The target is a DUF3303 domain-containing protein from Candidatus Thorarchaeota, and the sequence used here may be just one domain of it.

Target sequence: MKYLIEWEMKPKYRKESIKAIENFKQPKEIKTVFAAHFCVASSRGVAVVEVDDVKFIHKALSPMLGFVNFKVTPVLPLFDE

The site spans a helical stretch of the target carrying V54, H58, K59, S62 and L65, a loop at G66 and F67, and a strand from V68 to P74. Target residues nearer the N terminus, including Y3, K10 and K19, also belong to it. The binder is a nanobody (VHH), with three variable loops, CDR1 to CDR3, on a framework.

Starting binder: QVQLQESGGGTVQPGGSLKLSCSAAPESGFYVGRMGWFRQAPGQEREFVAGIMLDDGETYYADSVKGRFTISRDNAMNAVYLQMNSVKAEDTAVYYCAADALYYEDGSYIFEYYWGQGTQVTVSS

Co-folded model of the target and the binder:
Amino acid sequence: MKYLIEWEMKPKYRKESIKAIENFKQPKEIKTVFAAHFCVASSRGVAVVEVDDVKFIHKALSPMLGFVNFKVTPVLPLFDE
Amino acid sequence: QVQLQESGGGTVQPGGSLKLSCSAAPESGFYVGRMGWFRQAPGQEREFVAGIMLDDGETYYADSVKGRFTISRDNAMNAVYLQMNSVKAEDTAVYYCAADALYYEDGSYIFEYYWGQGTQVTVSS
């Protein structure tokens, strides 16, 4: 299943958020579909990944959850491929 | 919501030991993945100390505490413990229990992080 990952750095933890993002190591269970991008002129970002269980995403992002808010939405292609 | 209750803080001499406890009370529908501790000394940023995954027991430590602190869990009690050994003056801080959780709302998974109220640890000679 593919998931849209949206995040926002918590305002008072900007330095901690940047450090956590820089140190992130993606597990092999998670396949990148769309590489992580910052949203311009904001503290927000987006990525799309493919994984068998959303709990793998939760585990991978766990070190950041003190500093970064996440929303993870299952997505399907608009058109068949 | 996840409510966190900390206990075990106090004064300890250098080289001594102290055990911190934290229990979690998650509301229905909330899955708690990782619990652990952060600490904050006056004038410092809050820093990670140790964490444990409640599902498989995998542990994580800051380099500054490796070999001195041990995190453990009791899933029946929804609790985690921080055993602090060989404490140093630089370990003086307020220690905050923390938990990450996920829940499902309106077609999306929301990941949230919860903090306890903090417990003071003071290392003094």

Numbering runs sequentially along each chain. Edits are always to the binder, and target residues are marked as such. All structures and outcomes here come from computation, not from measurement.

## Variant 1: positions 53, 98 and 111

Changing M to R at position 53, A to L at position 98 and F to I at position 111 is predicted to strengthen binding over the starting design. In CDR3, L98 reaches target L65 and G66, where alanine had no stable contact. The smaller I111 touches less of the target but keeps the backbone hydrogen bond with target F70. R53 sits near target K59, a like charge, and the binder's E58 loses its salt bridge to that lysine. The new nonpolar contact may outweigh these costs, though no edit is tested alone. All three carry forward.

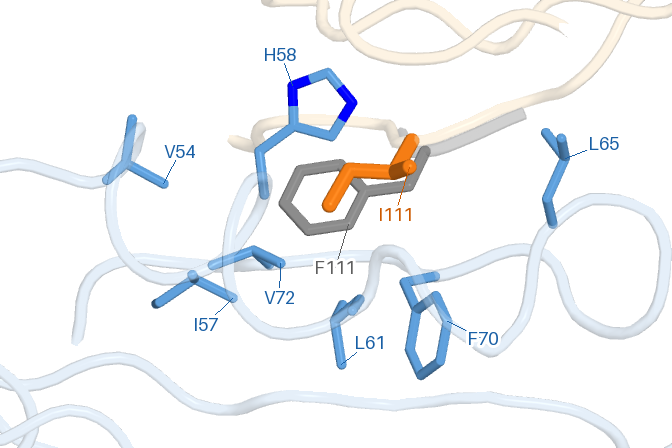
F to I at position 111 near target H58 and F70, with the old side chain gray, the new one orange and target residues blue. Here and below, any dashes link polar atoms that lie close in one sampled model; the text counts only contacts that most of the models share.

## Variant 2: positions 34 and 60

With R to V at position 34 and Y to R at position 60, predicted binding is essentially unchanged. Valine stays against target L65 but gives up arginine's contact with target S62 and its hydrogen bond to the backbone of target L61. Position 60 only grazes the target either way. The lost contacts seem dispensable here, and neither edit is kept.

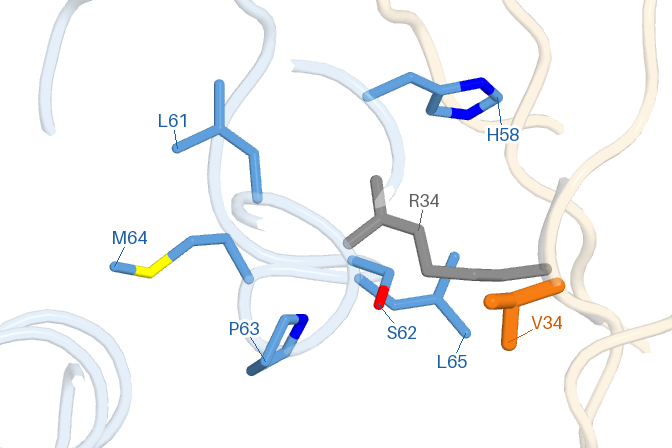
R to V at position 34, beside target L61, S62 and L65.

## Variant 3: positions 31, 112 and 113

Predicted binding is stronger after Y to D at position 31, E to Q at position 112 and Y to A at position 113. Y31 lay against target H58, and Y113 against target G66 and V68, whereas their replacements make only glancing contact. Q112 keeps the contact with target N69 without a charge, and I111 now reaches target I57. Shedding bulk may help CDR3 settle, but the contacts leave the cause open. This becomes the best design so far.

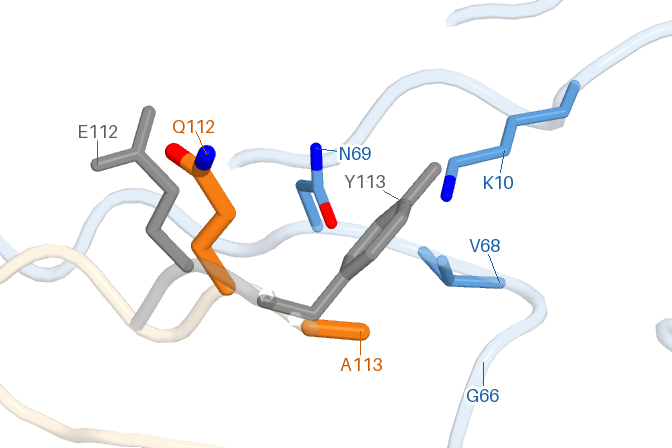
Y to A at position 113 and E to Q at position 112, near target G66, V68 and N69.

## Variant 4: positions 109 and 113

Pairing Y to R at position 109 with A to G at position 113 is predicted to weaken binding greatly. Y109 had rested against target Y3 and V54 while its backbone hydrogen-bonded with target V72; A113 hardly met the target. A charged arginine may suit the tyrosine's setting poorly, but the variant cannot be placed reliably on the target, so its contacts are unknown. It is dropped.

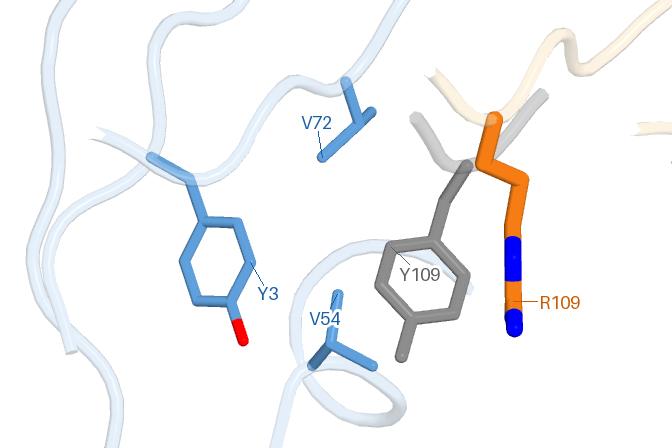
Y to R at position 109, with target Y3, V54 and V72.

## Variant 5: positions 100, 102 and 108

The edits D to N at position 100, L to T at position 102 and S to I at position 108 leave predicted binding far weaker. Beforehand, D100 hydrogen-bonds to target H58, L102 leans on that histidine, and S108 hydrogen-bonds to target T73. No trustworthy complex emerges afterward, so the lost charge, the smaller nonpolar surface or the missing hydroxyl could each be responsible. The edits are discarded.

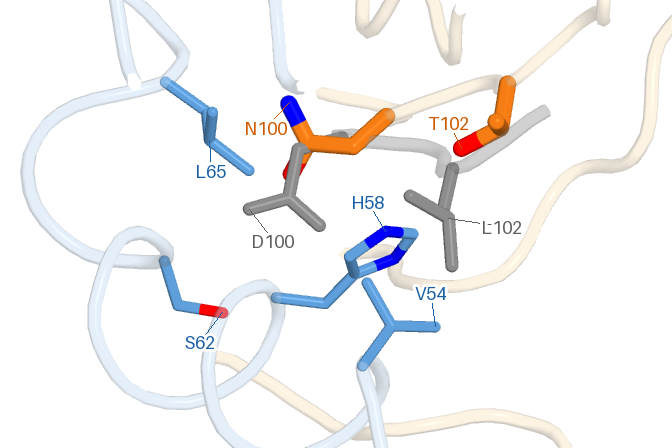
D to N at position 100 and L to T at position 102, around target H58 and S62.

## Variant 6: positions 111 and 112

Predicted binding is much weaker with I to Q at position 111 and Q to E at position 112. I111 had nestled against target I57, H58 and F70, a largely nonpolar patch where a polar amide is probably costly to bury. E112 restores a charge at the position that faced target N69. The new arrangement is too uncertain to interpret, and the best design so far stands.

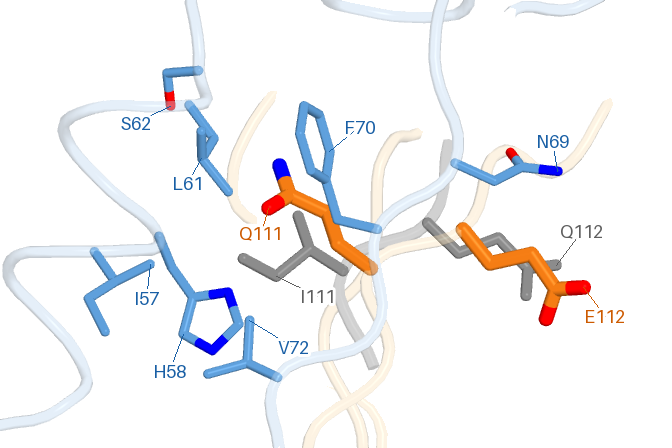
I to Q at position 111 and Q to E at position 112, with target I57, H58, N69 and F70.

## Variant 7: positions 53, 109 and 112

Together, R to D at position 53, Y to V at position 109 and Q to A at position 112 are predicted to weaken binding sharply. An acid near target K59 looks attractive, but valine has less reach toward target Y3 and V54, and alanine offers target N69 little. Those losses may dominate, although there is no dependable pose to check. Nothing is kept.

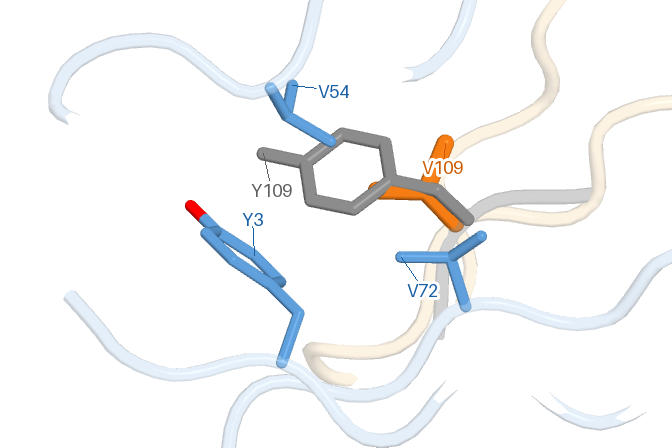
Y to V at position 109, near target Y3, V54 and V72.

## Variant 8: positions 109 and 111

After Y to M at position 109 and I to K at position 111, predicted binding is far weaker. Methionine removes the ring that met target Y3 and V54, and lysine would bring a charge toward target I57 and F70. Either might unsettle the backbone pairing between CDR3 and the target strand. The binder's placement is unresolved, and the variant is set aside.

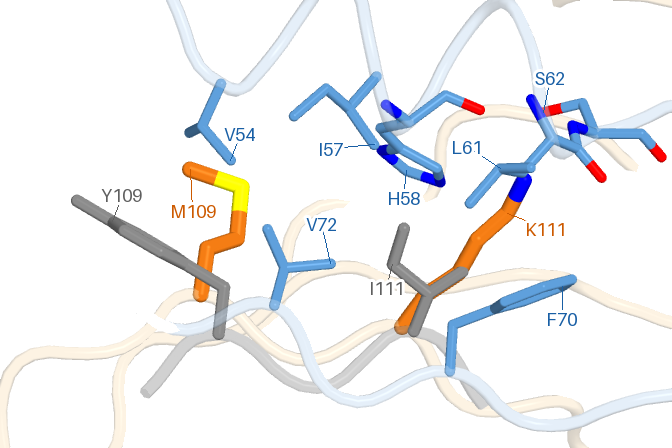
Y to M at position 109 and I to K at position 111, laid onto the earlier design's pose near target V54, I57 and F70.

## Variant 9: positions 33, 98 and 109

Combining G to K at position 33, L to R at position 98 and Y to W at position 109 is predicted to weaken binding severely. Long cationic side chains replace a glycine that skimmed target H58 and a leucine that met target G66. Tryptophan stays aromatic but needs more room by target Y3 and V54. Crowding is plausible, though no reliable structure confirms it. These edits go no further.

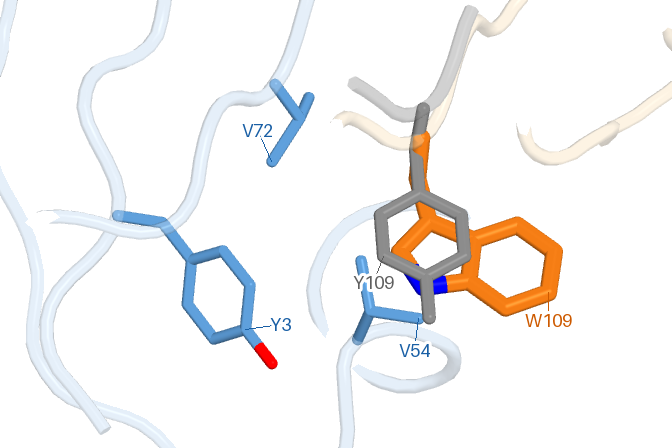
Y to W at position 109, laid onto the earlier design's pose beside target Y3, V54 and V72.

## Variant 10: positions 55 and 105

With D to Y at position 55 and E to R at position 105, predicted binding is stronger. In CDR2, Y55 lies against target K59, which the aspartate only brushed. Position 105 has no lasting contact before or after. Elsewhere, the binder's R34, F48 and Y60 gain contacts with target L61, M64 and P63, respectively, while I111 leaves target I57 and W115 leaves target G66. The benefit may come from this wider adjustment. Both edits enter the best design so far.

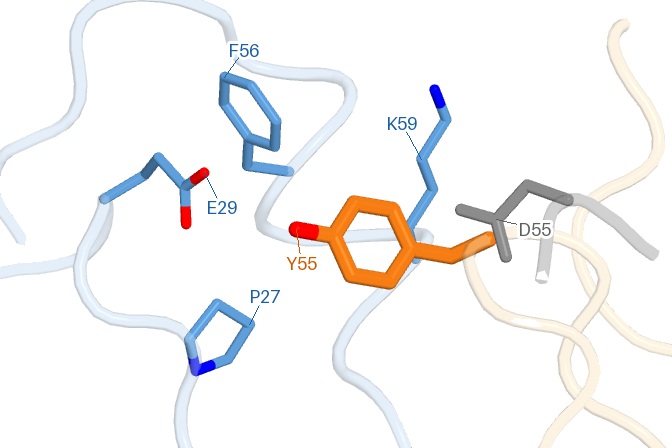
D to Y at position 55 near target F56 and K59, with the old binder laid onto the new pose.

## Variant 11: positions 55 and 113

Changing Y to D at position 55 and A to G at position 113 is predicted to strengthen binding greatly. The binder shifts, and position 55 lets go of target K59. Where the backbone of A113 hydrogen-bonded to target N69, that of G113 bonds to target K10 and the backbone of target L65. Framework E45 gains a salt bridge with target K19, while R34 and F48 give up contacts.

Glycine allows backbone shapes that alanine resists, which may permit the new fit, though the edits are not separated. The same glycine appeared in variant 4, which suggests that R109 was the problem there. Both edits carry forward.

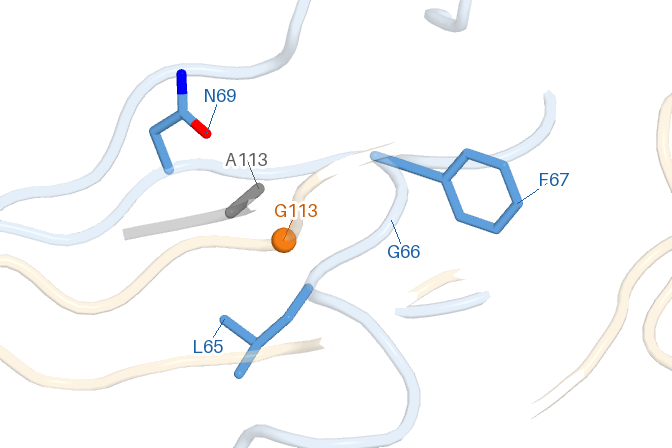
A to G at position 113, with target L65, G66, F67 and N69.

## Variant 12: positions 34, 100 and 108

Predicted binding is weaker with R to Y at position 34, D to I at position 100 and S to F at position 108. Y34 gains hydrogen bonds to the backbone of target K59 and L61. However, I100 loses the bond to target S62 and bonds to target H58 through its own backbone, F108 loses the bond to target T73, and E45 loses its salt bridge. The added contacts apparently do not repay these polar losses, and the variant is dropped.

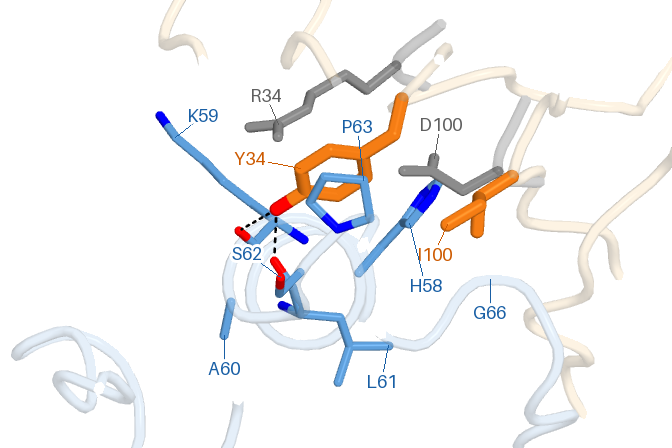
R to Y at position 34 and D to I at position 100, along target H58, L61, S62 and P63.

## Variant 13: positions 107, 108 and 110

Introducing G to D at position 107, S to E at position 108 and I to E at position 110 makes predicted binding far weaker. Position 107 remains peripheral, E108 lacks serine's hydrogen bond to target T73, and E110 loses isoleucine's contact with target K71. No salt bridge to that lysine appears, so its hydrocarbon stem may matter more here than its charge. The clustered acids may also repel each other. None is retained.

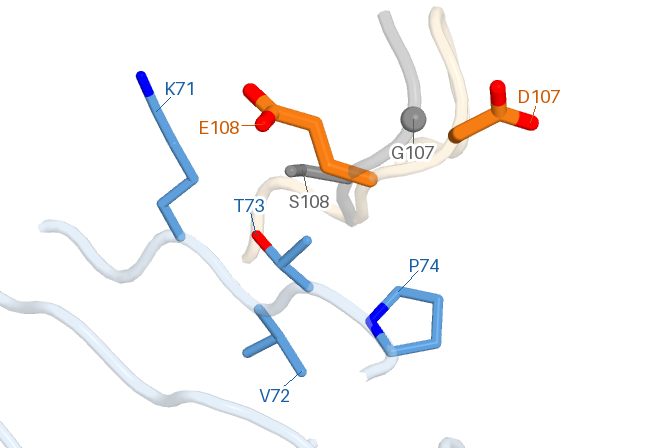
S to E at position 108 and G to D at position 107, beside target K71, T73 and P74.

## Variant 14: positions 34, 53 and 109

The edits R to H at position 34, R to K at position 53 and Y to I at position 109 are predicted to weaken binding markedly. H34 hydrogen-bonds to target S62, and K53 keeps a like charge near target K59 without resting on it. I109 preserves the backbone bond with target V72 but no longer reaches target Y3, and L102 slips off target V54. This fits a role for the tyrosine ring without isolating it. The best design so far is unchanged.

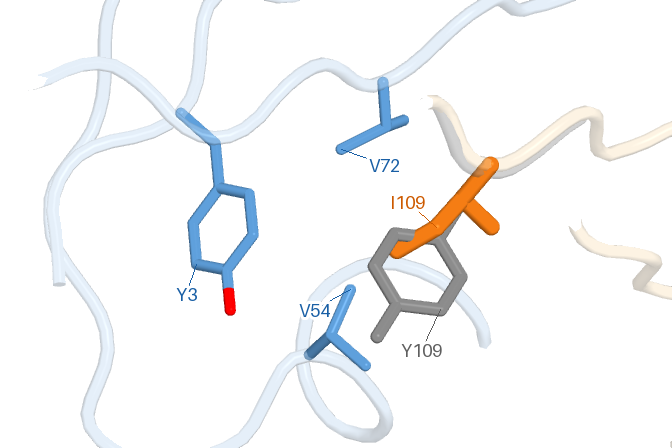
Y to I at position 109, with target Y3, V54 and V72.

## Variant 15: positions 53, 100 and 102

With R to T at position 53, D to H at position 100 and L to H at position 102, predicted binding is much weaker. T53 removes the like charge near target K59, along with the contact. H100 still hydrogen-bonds to target S62 but not to target H58, and H102 loses target V54. A looser hold on this helix is a reasonable explanation. The edits are discarded.

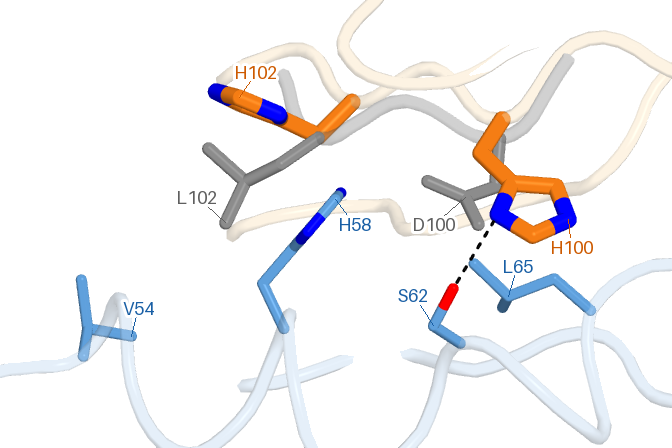
D to H at position 100 and L to H at position 102, near target V54, H58 and S62.

## Variant 16: positions 34 and 111

Pairing R to Y at position 34 with I to F at position 111 is predicted to weaken binding greatly. Y34 touches target S62 as arginine did. F111 adds contact with target I57, L61 and F70, yet L102 loses target V54 and Q112 loses target N69. The larger ring may displace its neighbors, which agrees with variant 1, but Y34 could share the blame. Neither edit is kept.

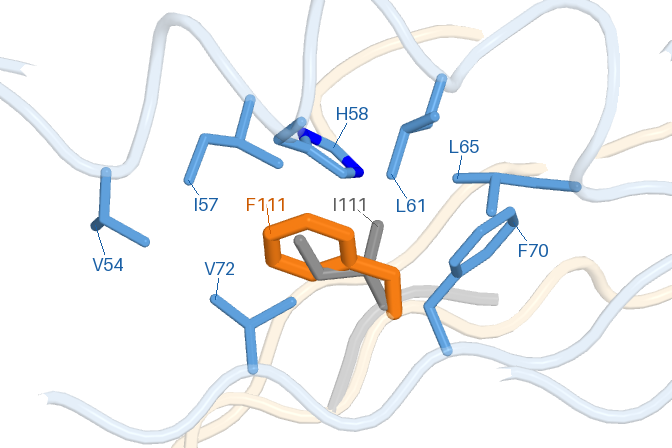
I to F at position 111, among target I57, H58, L61, L65 and F70.

## Variant 17: positions 107 and 113

Predicted binding is far weaker after G to L at position 107 and G to Y at position 113. L107 stays at the margin. Y113 spreads over target G66 through N69, but glycine's backbone bonds to target K10 and L65 give way to one with target N69. The framework also loses the salt bridge from E45 to target K19 and the hydrogen bond from R46 to target Y13. Bulk at 113 seems to undo the shifted fit, and the variant is set aside.

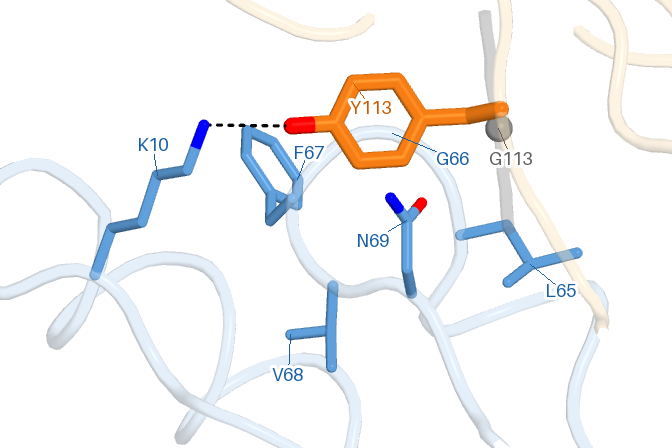
G to Y at position 113, with target K10 and L65 through N69.

## Variant 18: positions 32 and 112

Changing V to G at position 32 and Q to R at position 112 is predicted to weaken binding sharply. Position 32 loses a faint contact with target H58, R112 still meets target N69, and L102 parts from target V54. These small differences do not explain so large an effect. The edits are not adopted.

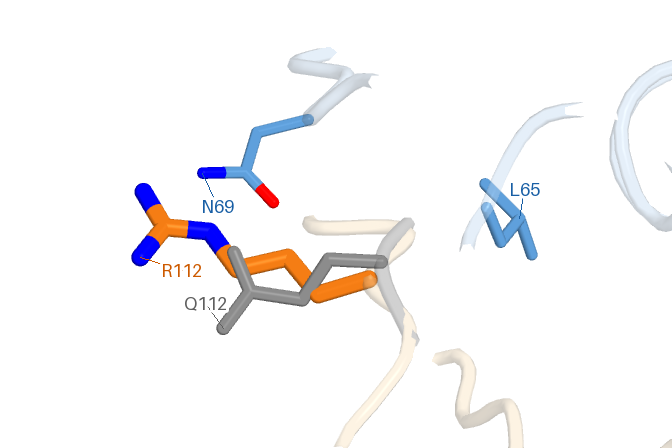
Q to R at position 112, near target L65 and N69.

## Variant 19: positions 100 and 108

With D to Y at position 100 and S to G at position 108, predicted binding is much weaker. D100 had hydrogen-bonded to target H58 and S62, and S108 to target T73. A bulky ring and a missing side chain probably cannot reproduce those bonds, though the modelled complex is too uncertain to show this. The variant is dropped.

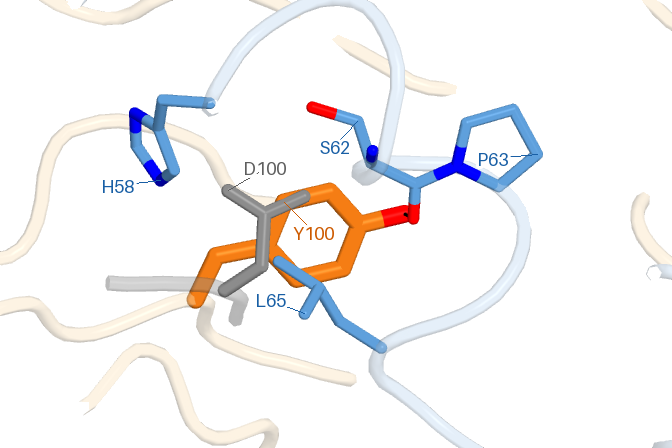
D to Y at position 100, beside target H58, S62 and L65.

## The resulting design

The best design overall is variant 11, with predicted binding far stronger than at the start and a confidently modelled interface. It differs from the starting binder by carrying D31, R53, L98, R105, I111, Q112 and G113.

Final sequence: QVQLQESGGGTVQPGGSLKLSCSAAPESGFDVGRMGWFRQAPGQEREFVAGIRLDDGETYYADSVKGRFTISRDNAMNAVYLQMNSVKAEDTAVYYCLADALYYRDGSYIIQGYWGQGTQVTVSS

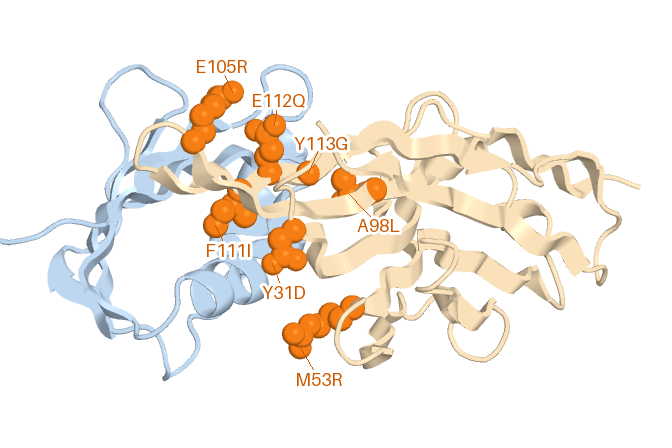
The whole final complex, with the target pale blue, the binder pale orange and side chains that differ from the start as orange spheres.

## What this target wants

The predictions favor a CDR3 whose backbone pairs with the target strand, through position 109 to target V72 and position 111 to target F70. Because edits came in groups, the side-chain preferences are inferences. Tyrosine is favored at 109, against target Y3 and V54, and a medium-sized nonpolar residue, isoleucine, at 111. Glycine at 113 suits backbone bonding to target K10 and L65, in a pose where framework E45 and R46 reach target K19 and Y13.

Around this core, the predictions favor small hydrogen-bonding residues: D100 for target H58 and S62, and S108 for target T73. Nonpolar L98, L102 and I110 and neutral Q112 complete the surface. They disfavor replacing Y109, putting polar, charged or aromatic side chains at 111, adding bulk at 100 or 113, and clustering acids beside target K71.